The sequence of the target, the bacterial thiamin/hydroxymethyl pyrimidine-binding YkoF putative domain-containing protein: MFLTAQVSMYPLRQTHLSPVISKALGIFREHGLEVTAGTMSSLVSGPDEALFAAIKEAFQQTASQGDIVMSLTLSNACPIS
The sequences of the starting antibody Fv, heavy chain (HC) variable domain first and light chain (LC) variable domain second: VH: QVQLQESGPGLVAPSQSLSITCTVSGFSPSYYQDNWVRQPPGKGLEWLGMINLYGQIGYNSALKSRLSISKDNSKSQVFLKMNSLHTDDTARYYCARRELGGKYYWGQGTTVTVSS VL: DIVLTQSPASLSASVGETVTITCRASGNILDILAWYQQKQGKSPQLLVYYADDLADGVPSRFSGSGSGTQYSLKINSLQPDDFGSYYCQHSYSFPRTFGGGTKLEIK

Computed backbone of the complex, before any changes:
């Protein structure tokens, strides 16, 4: 099943957000997901097994360095046809 | 612990094909990708391609028309094939497994010489 | 393809000095950059991933930094065991690419 997720991440009590976000995006890309980075959030799409595994691993890898919040909006709707 | 070992032909004639097998032992508990990298004598590292646990493949753009990567999960083996060899393809060929969290396991490499 | 340009191509330094190697990307790679050390006759070994995370077992005198298109590897208090070749590599997109390498020699 093809899914699209809107993903936002907020490292808590940290002054530098980019390294946490970049690590998460890298993990999504390594799982073969299509990633479009946006100003407030990122769009991530691909097969559901890869998407859920990548979300889990991105959270685990970034959470090991401090408290974080990850916000997800998931859809199975295709924006084309 | 993950260990990798490359097995290749050693000497191959120009215009022929190269086949290298990477045998992987050990267990990867999460995401991994298996990479092929080569190093010509006295030169730098060149990424050739990868295959991940889902079977997704990426190739070096300049070499894509000559490369094929595949795997056999039942034998824990990854395969590299390169067609239409040139003497410039002489190199040490590595396979390497990348896991998340700063883990990267390299084989010791196998030397392939392309010569008449 | 994203091209990584390393500088310098070679570098001589004495034990105890601090050296910096740079890696410039032809496009933004969002900190998805690794640094490798290769000693002569050996397989490469990972030093740094995601621009500034040290791999397990790597001494703290190694550090990575940078963002966007500009990245650096710093080696403080150079030791005899640190000489060899250093490579940057991005994993932002396909194809993955390596920089051209930096050979670090002891004076």
């Amino acid at each position: 099943m093809f899914l699209t997720a809107q993903v936002s991440m907020y490292p808590l009590r940290q002054t530098h957000l980019s390294p946490v976000i970049s690590k998460a995006l890298g993990i999504f890309r390594e799982h073969g997901l299509e990633v479009t980075a946006g100003t407030m959030s990122s769009l991530v799409s691909g097969p559901d097994e890869a998407l859920f595994a990548a979300i889990k691993e991105a959270f685990q890898q970034t959470a090991s360095q401090g408290d974080i919040v990850m916000s997800l909006t998931l859809s199975n709707a295709c924006p084309i046809s | 612990q993950v260990q990798l070992q490359e097995s290749g032909p050693g000497l191959v004639a120009p215009s022929q094909s190269l086949s290298i097998t990477c045998t992987v032992s050990g267990f990867s508990p999460s995401y991994y990708q298996d990479n092929w990298v080569r190093q010509p004598p006295g030169k730098g590292l060149e990424w050739l391609g990868m295959i991940n646990l889902y079977g997704q493949i990426g190739y070096n753009s300049a070499l894509k028309s000559r490369l094929s990567i595949s795997k056999d999960n039942s034998k824990s083996q990854v395969f590299l094939k390169m067609n239409s060899l040139h003497t410039d393809d002489t190199a040490r060929y590595y396979c390497a497994r990348r896991e998340l969290g700063g883990k990267y396991y390299w084989g010791q490499g196998t030397t392939v010489t392309v010569s008449s | 393809d994203i091209v990584l340009t390393q500088s310098p191509a070679s570098l001589s330094a004495s034990v105890g000095e601090t050296v910096t190697i740079t890696c410039r990307a032809s496009g933004n790679i969002l900190d998805i950059l690794a640094w490798y050390q290769q000693k002569q006759g050996k397989s490469p070994q990972l030093l740094v991933y995601y621009a500034d995370d040290l791999a397990d077992g790597v001494p703290s005198r190694f550090s990575g930094s940078g963002s966007g298109t500009q990245y650096s590897l710093k080696i403080n208090s150079l030791q005899p065991d640190d000489f060899g070749s250093y490579y940057c590599q991005h994993s932002y997109s396909f194809p993955r690419t390596f920089g051209g390498g930096t050979k670090l020699e002891i004076k």

Residues were numbered sequentially along each chain, not by an antibody scheme. The structures were modelled, and every verdict on binding came from calculation, not from an experiment, so whether any of these designs binds is unknown.

The site was formed mainly by two target helices. One carried G26 and the charged or polar residues K23, R29, E30 and H31; the other carried A50 and E57. Small greasy patches therefore lay among charges of both signs. In the starting model, HC covered E30, H31, A50 and E57. Y31 in CDR-H1 rested on H31 and hydrogen-bonded to the backbone of E30, and R98 in CDR-H3 formed a salt bridge with E30. LC covered the first helix, with I32 (CDR-L1) against G26, Y50 and D53 (CDR-L2) at K23, and Y92 (CDR-L3) at R29. This design was the first current lead.

The first mutant combined HC Y31H, LC I32G and LC Y92D. The old residues were the tyrosine at H31 and E30, the isoleucine against G26, and a tyrosine that both stacked against R29 and hydrogen-bonded to it. The combination was computed to be unfavorable, and the lead was kept. None of the three new residues was placed with confidence, so no new contacts could be read. Glycine has no side chain to replace the greasy bulk of I32, which may have contributed, but the three effects could not be separated.

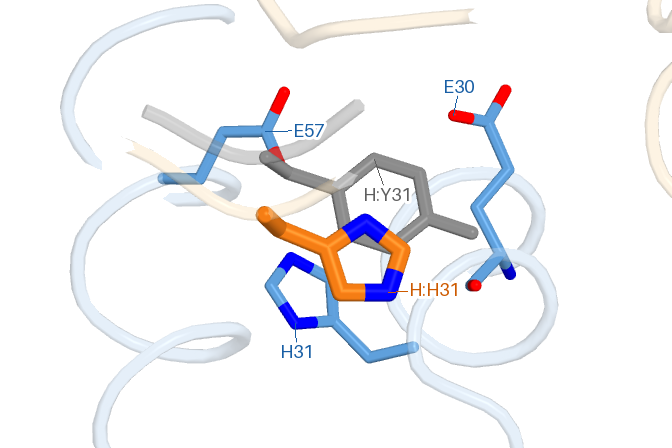
Close-up of HC Y31H near target residues E30, H31 and E57, with the old side chain in gray, the new one in orange and the target in blue. These views use one predicted model apiece and draw its polar contacts as dashes; the text follows the consensus of the predictions, so the two can differ.

The next mutant carried one substitution, HC L100D, in CDR-H3. The leucine had rested against the target's E57. The change was computed to be favorable, and the mutant became the current lead. D100 hydrogen-bonded to H31 while still touching E57, whose negative charge it shares. The polar partnership with H31 probably outweighed that repulsion.

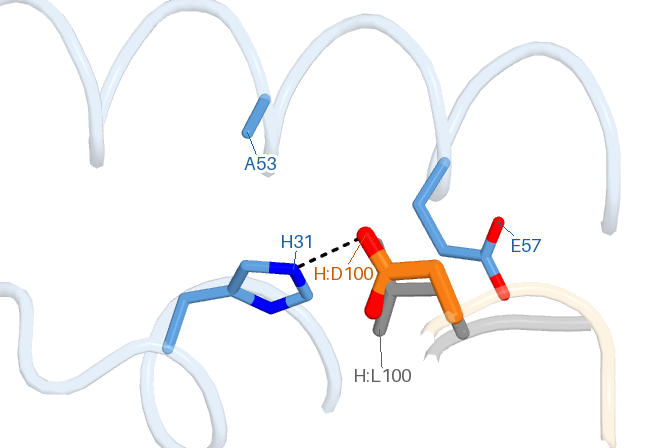
Close-up of HC L100D near target residues H31, A53 and E57, with the old binder laid onto the new pose.

LC I32N then tested CDR-L1 alone. In the current lead, I32 sat against G26, I27 and E30 of the target. The mutant was computed to be unfavorable and was set aside. The asparagine had no reliably modelled position. A likely reason is that a polar amide is a poor substitute for a greasy side chain beside I27.

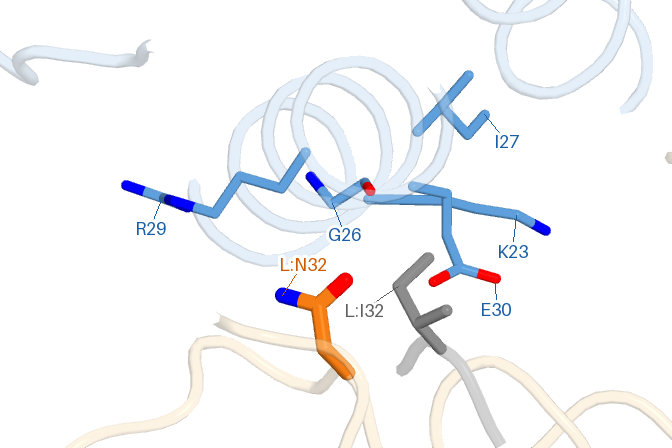
Close-up of LC I32N near target residues K23, G26, I27, R29 and E30.

Two LC substitutions followed together, D31M in CDR-L1 and Y92S in CDR-L3. D31 had made no steady contact, whereas Y92 had stacked against R29 and hydrogen-bonded to it. The pair was computed to be favorable and was carried forward. M31 now lay against P19 and K23, and S92 kept a hydrogen bond to R29 through its own backbone. The methionine's added greasy contact may have helped, though the pair does not show which substitution mattered.

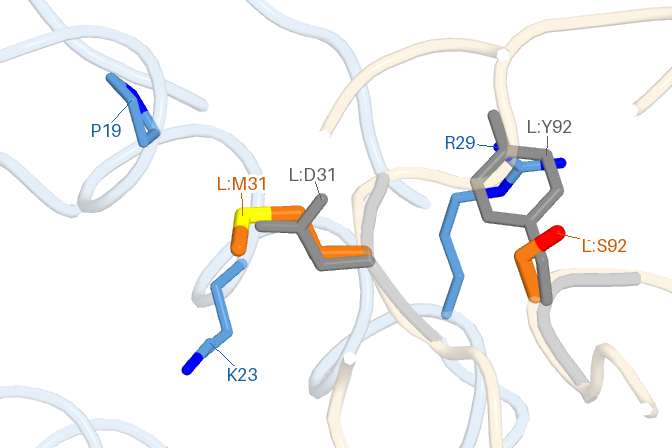
Close-up of LC Y92S and LC D31M near target residues P19, K23 and R29.

The following mutant joined HC S30D, HC Y54D and LC D53E. S30 had touched nothing steadily. Y54, in CDR-H2, had rested on E49 and A50 and hydrogen-bonded to their backbone, and D53 had paired with K23 in a salt bridge. Together the substitutions were computed to be favorable, giving a new current lead. D30 came only within grazing distance of K56, D54 moved against P47, and E53 made light contact with K23, Q61, S64 and Q65. Y31 of HC also gained contact with A50. The acid at position 30 suits the positive charge of K56, but the contacts do not show which substitution produced the gain.

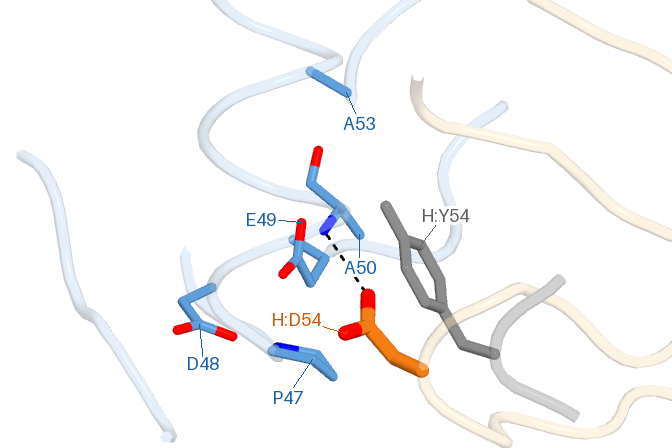
Close-up of HC Y54D near target residues P47, D48, E49, A50 and A53.

LC L30N replaced a CDR-L1 leucine that lay across S22, L25, G26 and R29 of the target. This mutant was computed to be neutral, about level with the current lead, which stayed in place. N30 kept only the contact with S22. Elsewhere, HC Q33 lost its hydrogen bond to the backbone of E30, LC I32 its contact with I27, and LC Y50 its hydrogen bond to E57. The contacts do not explain why these losses cost so little.

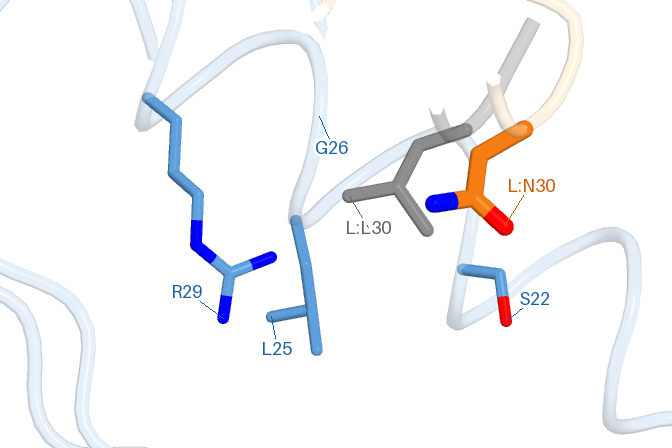
Close-up of LC L30N near target residues S22, L25, G26 and R29.

The same leucine was next replaced by serine, LC L30S, with the same four target residues beneath it. Again the change was computed to be neutral, and the lead did not move. S30 touched S22 and hydrogen-bonded to it, while Y50 again lost its hydrogen bond to E57. The new polar contact may have offset some of the greasy surface given up.

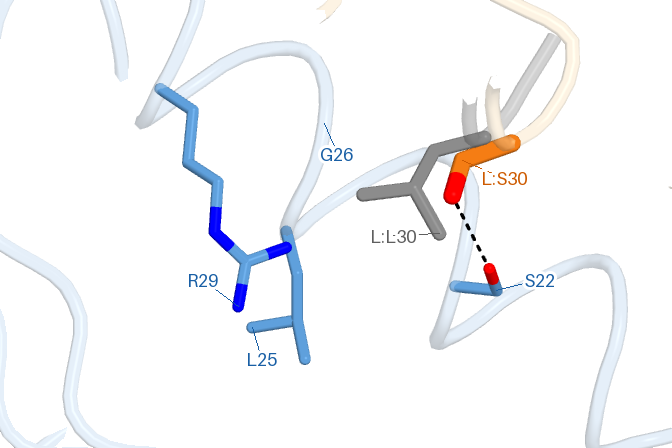
Close-up of LC L30S near target residues S22, L25, G26 and R29.

LC S93R placed a long, positively charged side chain in CDR-L3, where S93 had made only slight contact with R29. The mutant was computed to be unfavorable and was not kept. The binder settled in a different pose, with R93 just reaching E30. Crowding a second positive charge near R29 may have disturbed the original arrangement, and the weak contact with E30 evidently did not make up for it.

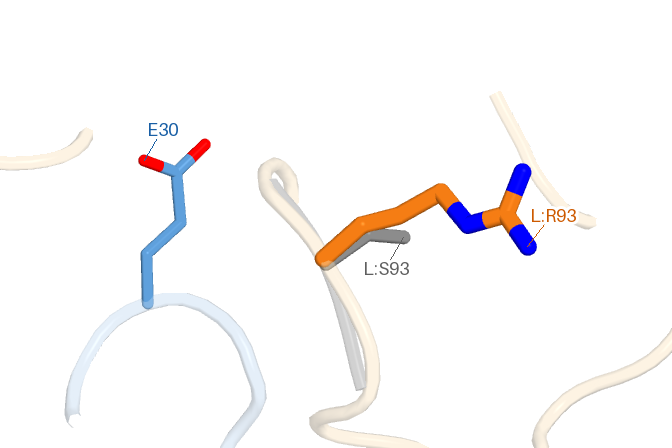
Close-up of LC S93R near target residue E30, with the old binder laid onto the new pose.

Three LC substitutions came next: Y50R and D52K in CDR-L2, and S92Y in CDR-L3. Y50 had been a hub, touching K23, I27, E30, E57 and Q61 and hydrogen-bonding to both glutamates. D52 had held K23 in a salt bridge, and S92 had offered its backbone to R29. The mutant was computed to be strongly unfavorable, so the lead was unchanged. None of the new side chains was modelled with confidence. Replacing D52 with a lysine sets positive against positive at K23, a plausible part of the loss, though not one isolated here.

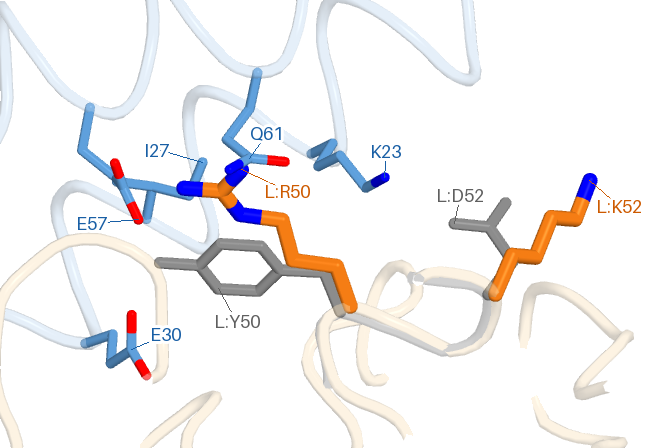
Close-up of LC Y50R and LC D52K near target residues K23, I27, E30, E57 and Q61, with the variant laid onto the earlier design's pose.

The next mutant combined HC D54A, LC S91Y and LC S92G. D54 had rested on P47, S91 had hydrogen-bonded to E30, and S92 had bonded to R29 through its backbone. The set was computed to be neutral, and the current lead was retained. A54 stayed against P47, Y91 lay against E30 without the hydrogen bond, and G92 made only light contact with R29 and E30. HC Q56 gained contact with P47, while LC L30 lost R29. Small gains and losses may have cancelled, but the combination cannot show that.

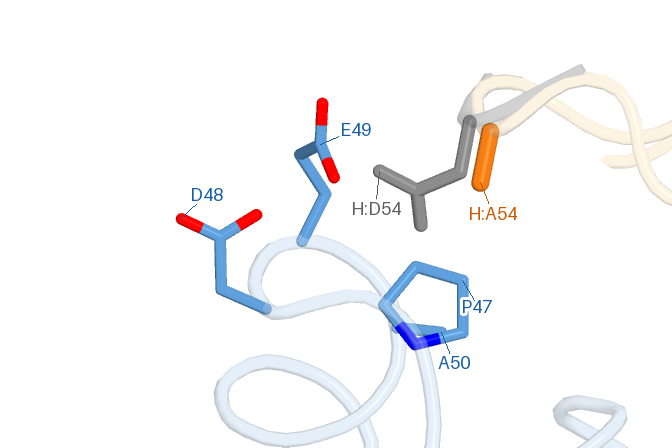
Close-up of HC D54A near target residues P47, D48, E49 and A50.

CDR-L2 was then changed at three neighboring positions, LC Y50V, D52A and E53K. The old residues were the hub tyrosine, the aspartate paired with K23, and a glutamate grazing K23, Q61, S64 and Q65. This mutant was computed to be strongly unfavorable and was dropped. Again, no confident placement emerged for the new residues. Valine cannot form the side-chain hydrogen bonds that Y50 made to E30 and E57, which may account for part of the loss.

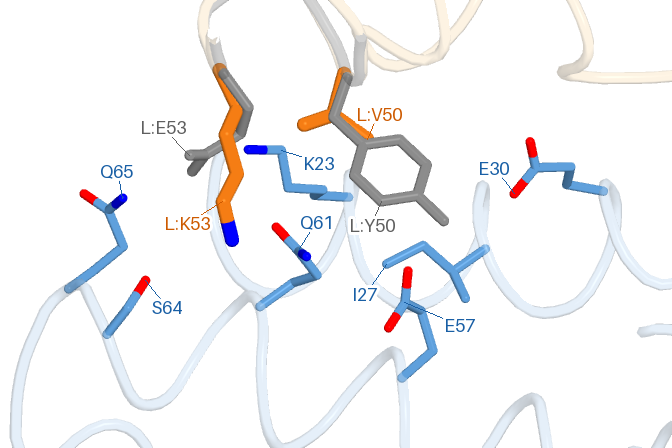
Close-up of LC Y50V and LC E53K near target residues K23, I27, E30, E57, Q61, S64 and Q65, with the variant laid onto the earlier design's pose.

Three HC substitutions followed: N52S in CDR-H2, with G101S and K103R in CDR-H3. N52 had only brushed H31, G101 had hydrogen-bonded to E57 through its backbone, and K103 had made no steady contact. The mutant was computed to be favorable and became the current lead. S101 kept the backbone hydrogen bond and added one from its side chain, also to E57. S52 and R103 touched nothing steadily. Y31 gained contact with E49, and Q56 a hydrogen bond to the backbone of H31. The added hydroxyl of S101 is the most direct explanation, but it was not tested alone.

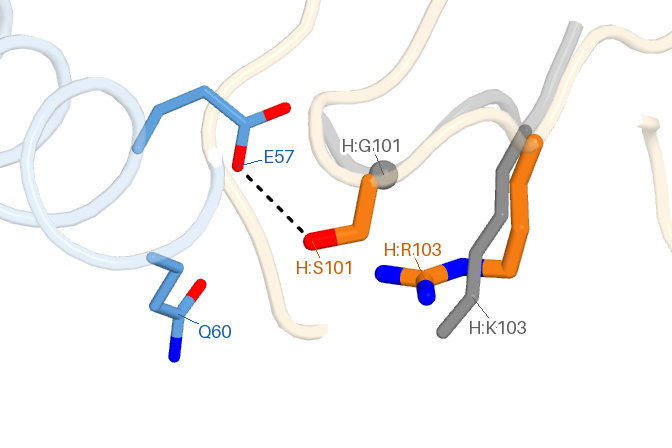
Close-up of HC G101S and HC K103R near target residues E57 and Q60.

Another mutant joined HC D54N, LC I32P and LC S92G. In the current lead, D54 only skimmed P47, E49 and A50, I32 lay against G26, I27 and E30, and S92 held R29 through its backbone. The combination was computed to be strongly unfavorable, and the lead remained. N54 rested on E49, P32 kept only G26, and G92 barely met R29. The salt bridge between HC D30 and K56 was also lost. Proline's rigid, smaller side chain gave up part of the greasy contact, a likely contributor, although the substitutions were not separated.

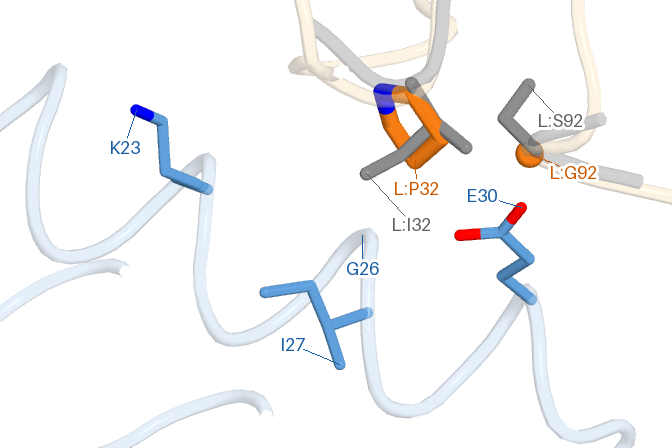
Close-up of LC I32P and LC S92G near target residues K23, G26, I27 and E30.

HC D30S, LC S91A and LC S92D were then tried together. D30 had formed a salt bridge with K56, S91 had touched E30 and hydrogen-bonded to it, and S92 had used its backbone to reach R29. The result was computed to be neutral, and the lead was kept. S30 made no steady contact and A91 only a faint one with E30, but D92 formed a salt bridge with R29. That new charge pair may have offset the one lost at K56.

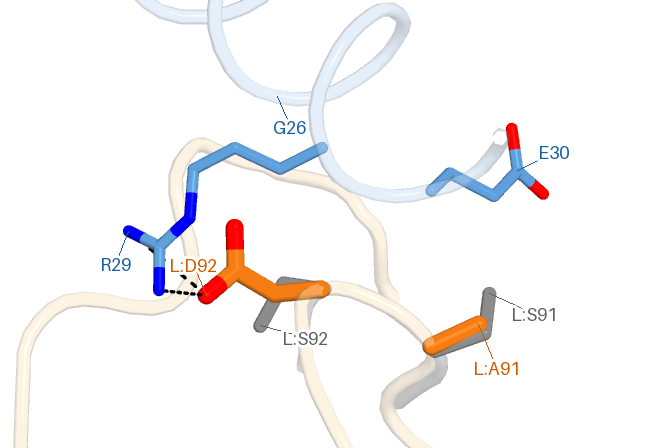
Close-up of LC S92D and LC S91A near target residues G26, R29 and E30.

HC S101R and LC I32L formed the next pair. S101 had hydrogen-bonded to E57 through both backbone and side chain, and I32 had lain against G26, I27 and E30. The mutant was computed to be unfavorable and was not carried forward. The binder adopted a different pose, in which R101 skimmed E34, P79 and S81 and L32 lay against P47 and A50. Arginine's much greater size may have displaced the loop, but leucine's differing shape could equally have contributed.

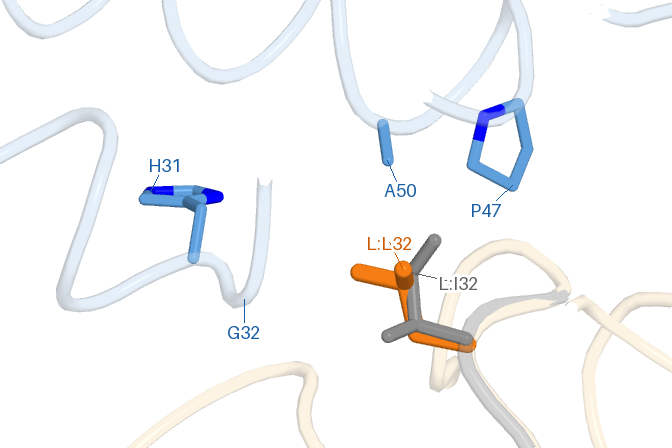
Close-up of LC I32L near target residues H31, G32, P47 and A50, with the old binder laid onto the new pose.

The best design overall was therefore the lead that included HC N52S, G101S and K103R. Relative to the start it also carried HC S30D, Y54D and L100D, and LC D31M, D53E and Y92S. It was computed to be strongly favorable against the starting design, with a confidently modelled interface.

The sequences of the final design, HC first and LC second: VH: QVQLQESGPGLVAPSQSLSITCTVSGFSPDYYQDNWVRQPPGKGLEWLGMISLDGQIGYNSALKSRLSISKDNSKSQVFLKMNSLHTDDTARYYCARREDSGRYYWGQGTTVTVSS VL: DIVLTQSPASLSASVGETVTITCRASGNILMILAWYQQKQGKSPQLLVYYADELADGVPSRFSGSGSGTQYSLKINSLQPDDFGSYYCQHSSSFPRTFGGGTKLEIK

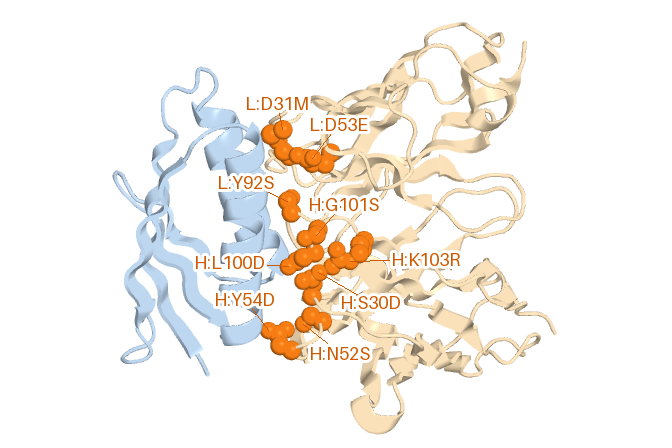
The whole final complex, with the target in pale blue, the binder in pale orange and the side chains that differ from the start as orange spheres.

Taken together, the predictions favor a binder that matches this site's alternating greasy and charged surface. At LC 32 they favor isoleucine against G26 and I27: asparagine alone was unfavorable, and glycine, proline and leucine each appeared only in losing combinations. LC 50 appears to need a tyrosine, which offers both an aromatic face and hydrogen bonds to E30 and E57, and LC 52 an acid for K23. These two were always changed together, so their separate weights remain unknown.

On HC, aspartate at 100 is the best-supported choice, since it improved the prediction alone by reaching H31. A small serine at 101 suits E57, and Y31 and R98 hold E30 and its surroundings in the final model, although R98 was never varied. An acid at HC 30 can pair with K56 but seems dispensable, as serine was tolerated in a neutral combination.

Other positions appear more forgiving. LC 30 accepted asparagine or serine without a predicted change, and LC 92 accepted serine, glycine or aspartate in at least one combination that held level or improved. The predictions advise against arginine at LC 93 and, less certainly, against positive charge in CDR-L2 near K23, or a bulky residue at HC 101.